# Reading a nanobody interface on an acyl-CoA synthetase

The starting design is a nanobody (VHH) whose three binding loops, CDR1 to CDR3, rest against helices and adjoining loops of an acyl-CoA synthetase from Actinomycetota.

Target sequence: MHPGRHGGGSHQPGHPPLLRGDRAAARRGIGRALPGVEVRLAEDGEVLVRGGNVSPGYFRDPERTAETIDPDGWLQTGDIGTLDEDGYLTIIDRKKELLITAGGKNVSPANLEGLLKQHPLIGQACVVGDRRPYVAALIVLDAEVAPTWAQHNGLRFSSLADFSREPRVHAEIQQAVDDVNQRVSQVERVKRFVILPDEWTLDGEELTPTLKLKRRVIYQKYGEEIDRLYAPAGG

Starting nanobody: QLQLVESGGGLVQAGGSMRLSCAASRNIIMYELGWHRQAPGKQRELVAKIKSDFPVYADSVKGRFTISRDNTKNTVYLQMNSLKVEDTAVYYCAARDFPGNEEYWGQGTQVTVSS

The two are predicted to dock like this:
């Protein structure tokens, strides 16, 4: 993120840059609102901006294609943030990247995924649960770590798919999930998981070239696995 | 942005030892850290990586190299013992953050092992 403090920028009617929102980093934390640009938060925490000729490109996020301006002139940025009394805006997450459980609670999947991936065997994690009764996870084992971990634990390794079905691996991932659950709120707890037999690579469809999860693709591809995480007991 | 700066490379005779260091510009607890190397005319290859306290090594360096990390100094190390001419390469420090899967790379440090 480049500096985007309220003091910067020269081409607005008298206002400096509002945000350090340029993604030259995926960035957090921003500066004060620009003069001539109004900032407020919607009830769900979405950052709304109004003023001048502010456009979607003002935040330098080319991935935004469906941004709208409401009848009162507020641009819906798609970012969730906080705003203090001095006008400093802090971006917490992208609105479309949050899960909202059936109980209406906001959960950051990236935070949970990061905590899960601290465990050596977890190469990728995709947290699911939007409009579901609880949070769950898809787990992909680390293909580079798994053979070494197997050797260390007296297990044979033939393929990632076979290893993903190994009961001792399941127990290890369960322990990792339990450890994460002790560090998060009750609504953020991962209640169920499945270890997928696949590897997610840059050549596959599950990751962007910058290694971010393509969540919509993952949800479509693994729809049956996800549904099984929410099946009644005995299913 | 995470910045990574390698140090400790240079010339060493075969059979010798060398330690590489990689200083990170911020806390490294939420990162997988590692060393890769690229010999002339070859593809870059993993040498060692560490997530939490669990290291993984390429077969070619097992038993000779040790990766470690010091979270209080935001530094990762590669201790290289029993060096061979085949270990000659540019060594890169690398990190991948857990939440975003973003990769960060250092500029590299040359290690040259003479016979």
């Amino acid at each position: 993120m480049h500096p985007g403090r309220h003091g910067g920028g020269s081409h607005q009617p008298g206002h400096p840059p509002l945000l350090r929102g340029d993604r030259a980093a995926a960035r957090r934390g921003i500066g004060r609102a620009l003069p001539g640009v109004e900032v407020r938060l919607a009830e769900d925490g979405e950052v709304l901006v109004r003023g001048g000729n502010v456009s979607p490109g003002y935040f330098r996020d080319p991935e935004r294609t469906a941004e709208t301006i409401d009848p009162d002139g507020w641009l819906q940025t798609g970012d969730i943030g906080t705003l203090d009394e001095d006008g400093y805006l802090t971006i917490i997450d992208r609105k479309k990247e949050l899960l909202i459980t059936a109980g209406g609670k906001n959960v950051s999947p990236a935070n949970l995924e990061g905590l899960l991936k601290q465990h050596p065997l977890i190469g990728q994690a995709c947290v699911v649960g939007d409009r579901r009764p609880y949070v769950a996870a898809l787990i992909v084992l680390d293909a580079e770590v798994a053979p070494t971990w197997a050797q260390h634990n007296g297990l044979r390794f033939s393929s990632l798919a076979d290893f993903s079905r190994e009961p001792r691996v399941h127990a290890e991932i369960q322990q990792a999930v339990d450890d994460v659950n002790q560090r998060v709120s009750q609504v953020e707890r991962v209640k169920r998981f499945v270890i997928l037999p696949d590897e997610w690579t840059l050549d596959g469809e599950e990751l962007t070239p910058t290694l971010k999860l393509k969540r919509r693709v993952i949800y479509q591809k693994y729809g049956e696995e996800i549904d099984r995480l929410y099946a009644p007991a005995g299913g | 942005q995470l910045q990574l700066v390698e140090s400790g490379g240079g010339l060493v005779q075969a059979g010798g030892s060398m330690r590489l260091s990689c200083a990170a510009s911020r806390n490294i607890i939420m990162y997988e850290l590692g060393w890769h190397r690229q010999a002339p005319g070859k593809q870059r290859e993993l040498v060692a990586k560490i997530k939490s306290d669990f290291p993984v090594y390429a077969d070619s360096v097992k038993g000779r190299f040790t990766i470690s990390r010091d979270n209080t100094k935001n530094t990762v190390y590669l201790q290289m013992n029993s060096l061979k001419v085949e270990d000659t390469a540019v060594y890169y420090c690398a990190a991948r953050d857990f939440p975003g899967n973003e990769e960060y790379w250092g500029q590299g440090t040359q290690v040259t092992v003479s016979s």

Numbering runs sequentially along each chain, not by an antibody scheme. CDR1 and CDR3 meet the target helix carrying G114, K117 and Q118, and CDR3 also reaches the target's L211 loop. CDR2 covers the target's P120, acidic D142 and E144, and a helical patch from V145 to H152.

All structures and binding changes here are computed, not measured. Each variant is made from, and compared with, the best design so far, called the parent.

## Around the Q118 helix and the L211 loop

What happens with S52→T in CDR2 and E103→A in CDR3? The modelled interaction gets much weaker. In the parent, S52 hydrogen-bonds to the backbone of target Q118, and E103 rests on target L211. The variant cannot be placed reliably, and neither replacement can be blamed alone.

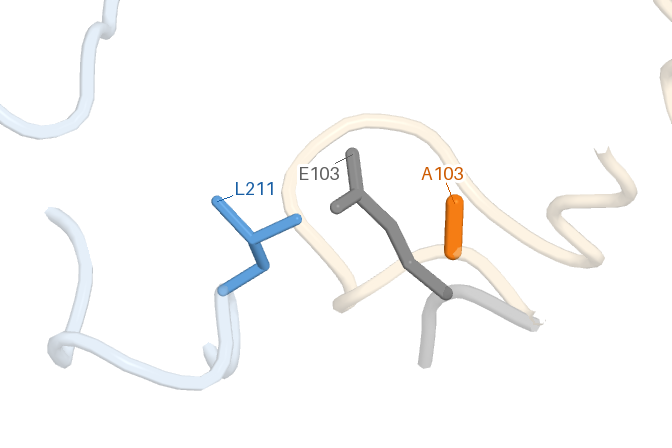
E103→A near target L211, overlaid on the parent's pose, with the old side chain gray, the new one orange and target residues blue. The close-ups each come from a single predicted structure, whose polar contacts are dashed; the text counts only contacts that most of the models share.

How does R96→I in CDR3 fare? It brings a large predicted loss. R96 lies against target L211, and although isoleucine seems a natural partner for leucine, no dependable pose emerges. Arginine's reach or charge may matter here.

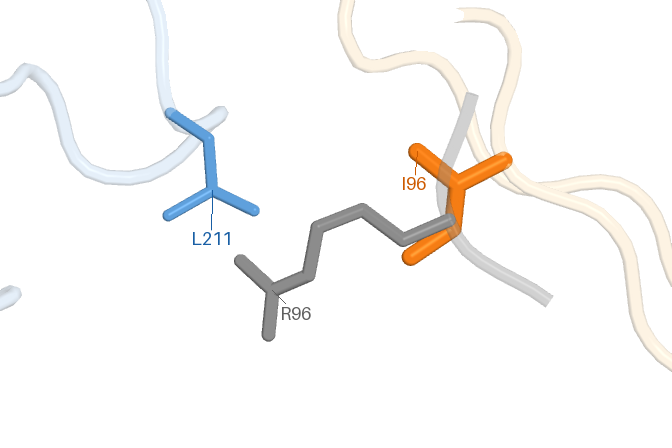
R96→I beside target L211.

Does CDR1 suit an aromatic ring, as in M30→F? The calculation strongly disfavors it. M30 fits against target G114 and Q118, where a flexible chain may settle more easily than a rigid ring, though the ring's own contacts are uncertain.

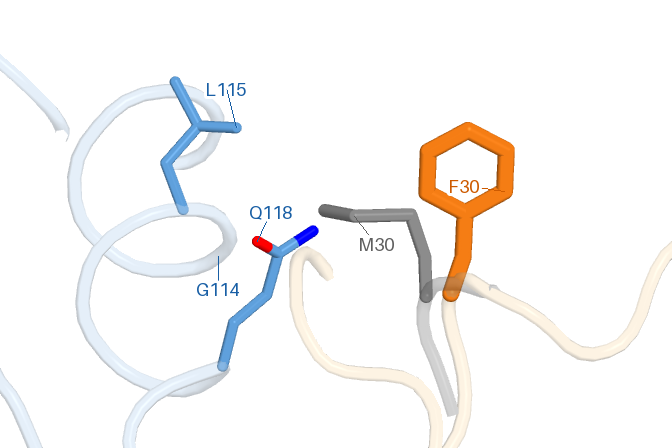
M30→F on the parent's pose, with target G114, L115 and Q118.

What does N101→H do in CDR3? It is predicted to destabilize the complex greatly. N101 hydrogen-bonds to target K117, Q124 and the backbone of L211. The variant has no trustworthy placement, perhaps because histidine cannot reproduce the small amide's bonding geometry.

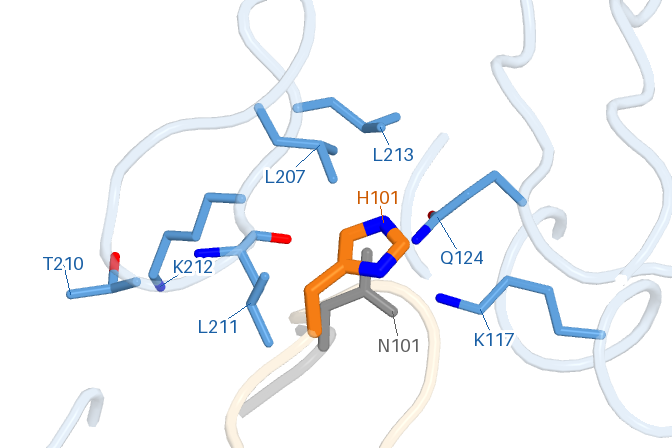
N101→H on the parent's pose, with target K117, Q124 and the L211 loop.

## CDR2 around P120

What follows from F54→L in CDR2? A large loss is predicted. The parent's ring nestles among target P120, V145, T148, W149 and H152. Where leucine would sit is unclear, but it probably covers less of this broad, largely nonpolar patch.

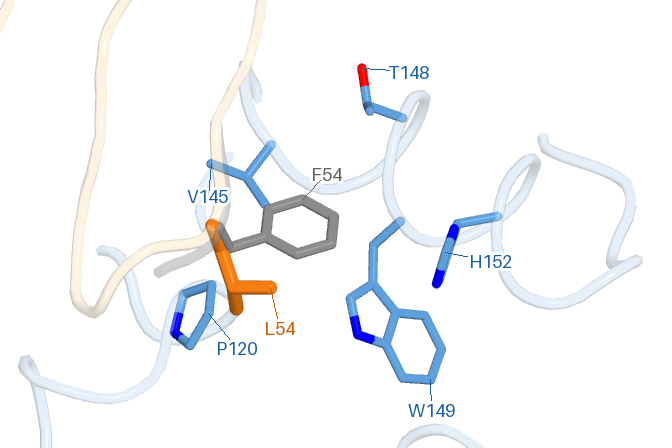
F54→L on the parent's pose, with target P120, V145, T148, W149 and H152.

And K51→H, in the same loop? This is heavily disfavored by the calculation, which finds no convincing pose. K51 touches target P120 and donates hydrogen bonds to the backbone of K117, H119 and I122. Histidine likely lacks the length and steady charge to engage those carbonyls.

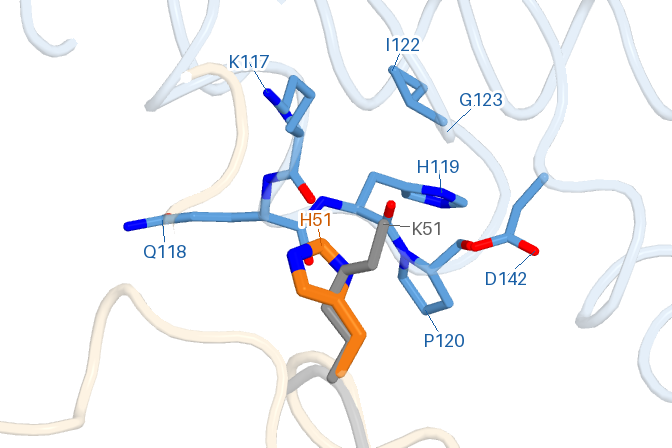
K51→H on the parent's pose, with target K117, H119, P120 and I122.

## CDR3 and the W149 patch

What if CDR3 takes both G100→L and E103→L? The modelled interaction gets much stronger, and this variant becomes the parent. G100 only grazes target K212, and L100 grazes A110 and K212. L103 gives up glutamate's steady contact with target L211, the pose shifts, and binder K51 loses its bond to the target's K117 backbone. These contacts do not explain the gain, and the credit cannot be divided between the replacements.

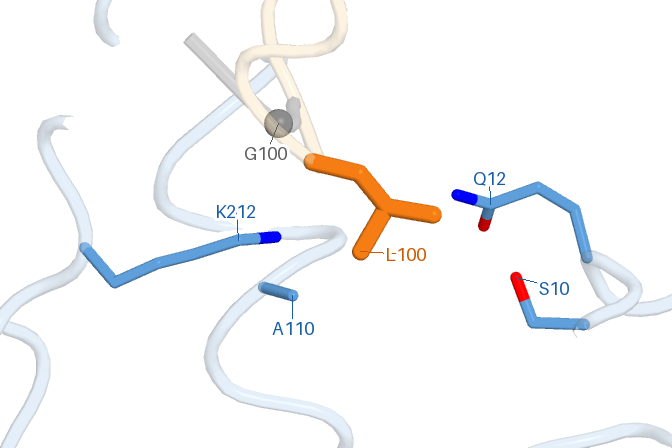
G100→L with target S10, Q12, A110 and K212.

How is an added hydroxyl, F54→Y, received in CDR2? It gives a predicted loss. Tyrosine keeps target P120, V145, T148 and W149 but loses H152. As the binder shifts, K51 regains its bond to target K117, while S52 loses its bond to target Q118 and V56 leaves target V145. The hydroxyl may force a less comfortable seating.

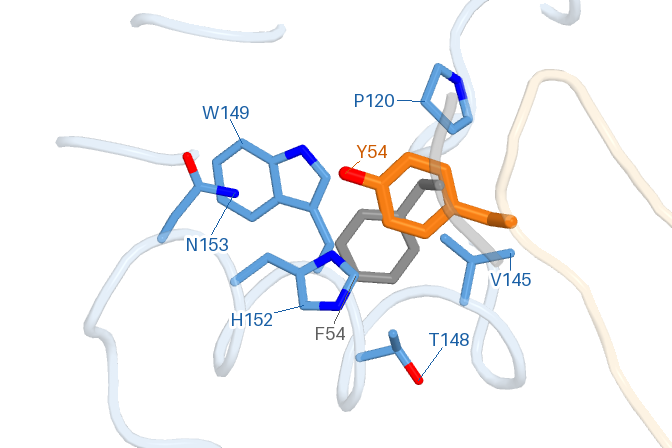
F54→Y with target P120, V145, T148, W149 and H152.

What about two glutamines, F54→Q in CDR2 and R96→Q in CDR3? The pair is predicted to destabilize the complex severely, leaving its arrangement uncertain. In this parent R96 only brushes target L211, while F54 covers the W149 patch. Losing the ring is a plausible cause, but both positions have already proved sensitive alone.

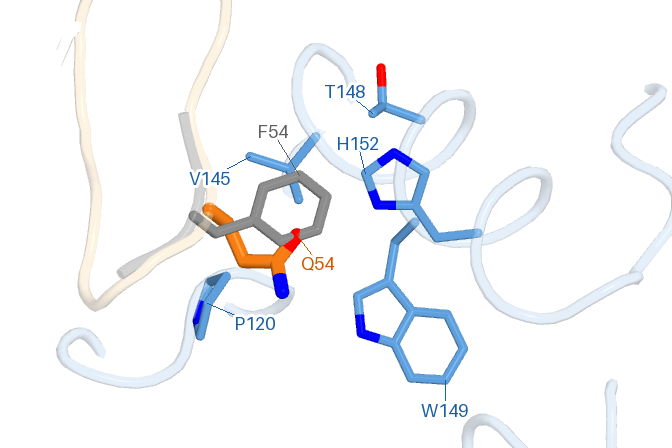
F54→Q on the parent's pose, with target P120, V145, T148, W149 and H152.

How does CDR3 respond to N101→E with L103→A? Predicted binding falls sharply, with no reliable pose. L103 has no lasting target contact, whereas N101 bonds to the backbone of target L211. Glutamate cannot donate a hydrogen bond as asparagine does, which may contribute, though its effect is not isolated.

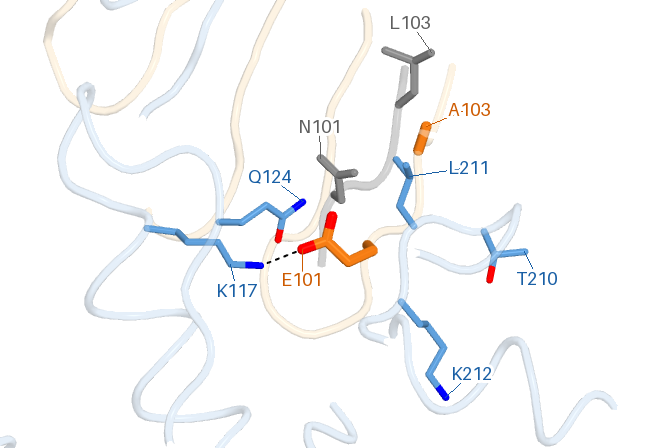
N101→E and L103→A with target K117, Q124, T210, L211 and K212.

Suppose F54→Q comes with P99→T in CDR3: what then? The calculation strongly disfavors the combination. It removes both the ring on the target's W149 patch and the proline against target G114. The new contacts cannot be trusted, and threonine's share of the loss is unknown.

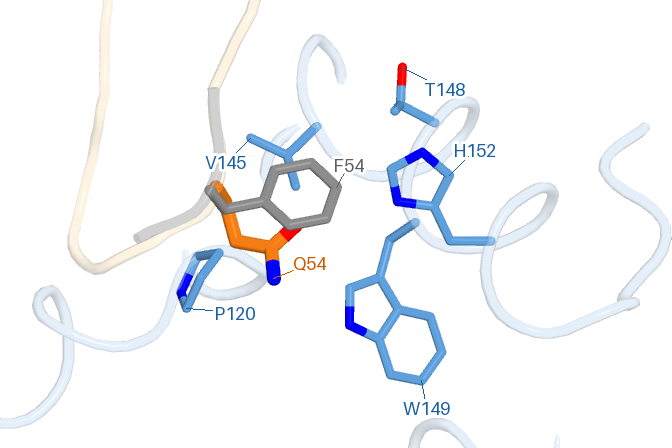
F54→Q overlaid on the parent's pose, facing target P120 and the W149 patch.

## The acidic loop and neighboring helices

What comes of K49→S in CDR2? The modelled interaction becomes far weaker. K49 forms a salt bridge with target E144, which a short, neutral serine cannot make. That may be why no clear binding arrangement remains.

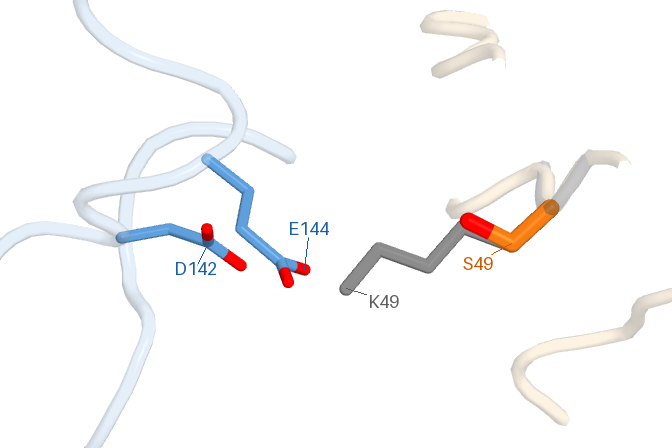
K49→S on the parent's pose, with target D142 and E144.

How do M30→L in CDR1 and F54→N in CDR2 fare together? They bring a large predicted loss and an unresolved pose. M30 lies along target G114, L115 and Q118, and F54 fills the W149 patch. Small, polar asparagine seems a poor match for that patch, but leucine's effect cannot be separated from it.

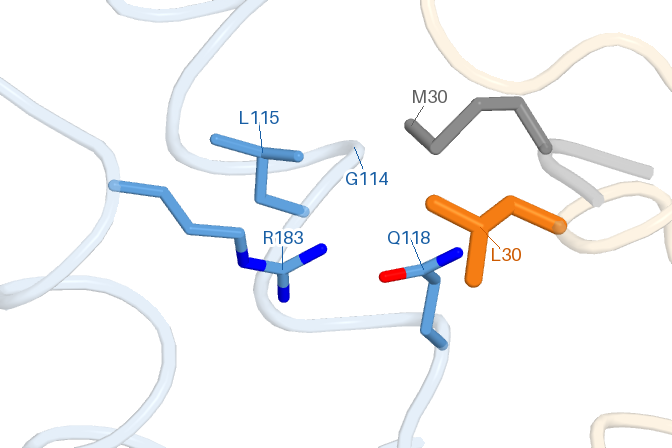
M30→L on the parent's pose, with target G114, L115, Q118 and R183.

## The tips of CDR3 and CDR2

What does enlarging a CDR3 side chain by L100→F achieve? The modelled interaction gets weaker. Where leucine skims target A110 and K212, phenylalanine presses on A110 and hydrogen-bonds through its own backbone to K212. The pose also shifts, and the added contacts leave the loss unexplained.

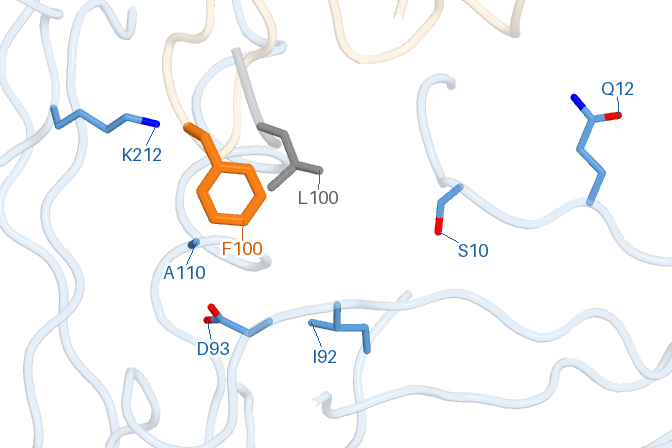
L100→F with target I92, D93, A110 and K212.

What about the same ring one position earlier, P99→F? It is predicted to stabilize the complex and is carried forward. Proline meets only target G114. Phenylalanine spans N111, G114 and L115 on that helix and reaches the target's strand residues T82 and I92. The binder shifts, and K51 recovers its bond to the target's K117 backbone. Burying the surface between helix and strands probably helps.

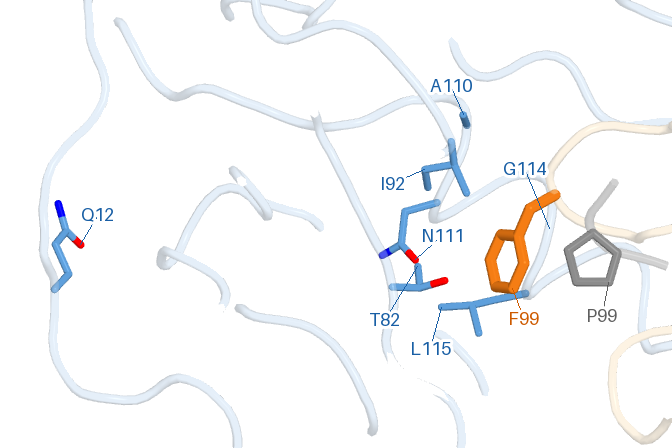
P99→F with target T82, I92, N111, G114 and L115.

Where do N27→H in CDR1 and F54→W in CDR2 lead? They lead to a large predicted loss. N27 lightly touches target D84, E85 and D86, while histidine has no steady partner. Tryptophan stays on the W149 patch and hydrogen-bonds to target T148, but the pose moves and binder N101 loses its bond to target Q124. The bigger ring may displace the binder, although either replacement could be responsible.

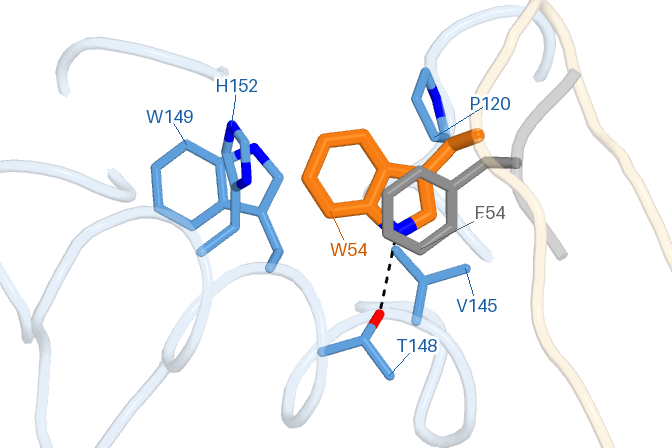
F54→W with target P120, V145, T148, W149 and H152.

What is the effect of F98→L in CDR3? The calculation favors it, making this the new parent. Both residues lie against target G114, K117 and Q118 and bond to K117 through their backbone. Elsewhere, binder M30, K51 and V56 gain packing against target G114, K117 and T148 respectively, while K51 loses a salt bridge to target D142. The smaller side chain may let its neighbors settle closer.

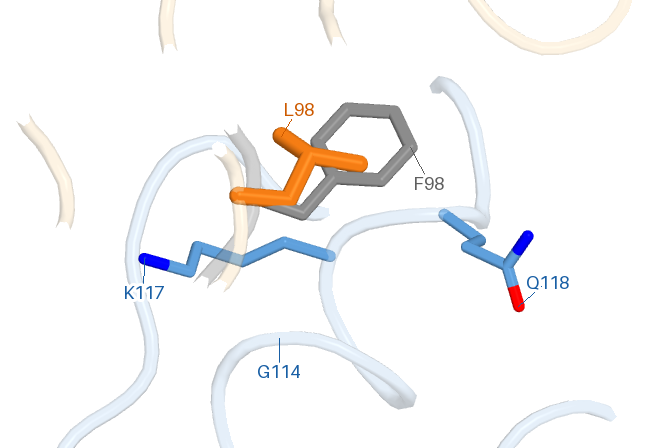
F98→L with target G114, K117 and Q118.

## The whole interface

The best design carries F98→L, P99→F, G100→L and E103→L. Its modelled interaction is much stronger than the starting design's, and its interface is predicted with confidence.

Final nanobody: QLQLVESGGGLVQAGGSMRLSCAASRNIIMYELGWHRQAPGKQRELVAKIKSDFPVYADSVKGRFTISRDNTKNTVYLQMNSLKVEDTAVYYCAARDLFLNELYWGQGTQVTVSS

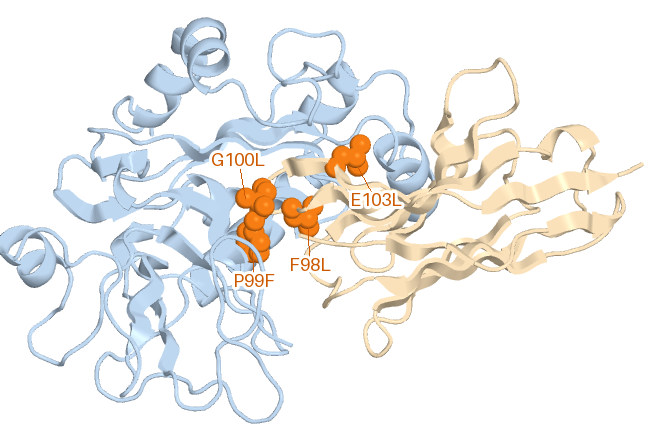
The final complex, with the target pale blue, the binder pale orange and side chains that differ from the start as orange spheres.

In CDR2, the predictions favor lysine at 49 for the target's D142 and E144, lysine at 51 for the backbone carbonyls around target P120, and phenylalanine at 54 for the W149 patch. Binder S52 adds a bond to the target's Q118 backbone. In CDR1, they favor flexible methionine at 30 over phenylalanine.

In CDR3, they favor leucine at 98 against the Q118 helix, phenylalanine at 99 bridging helix and strands, and arginine at 96 and a hydrogen-bonding asparagine at 101 beside target L211. The leucines at 100 and 103 are favored as a pair and end up against target I92 and L211.

The predictions argue against shortening either lysine, making residue 54 smaller or larger, and placing a ring at 100 or 101. Added bulk is favored only at particular positions, and extra contacts alone do not ensure a predicted gain.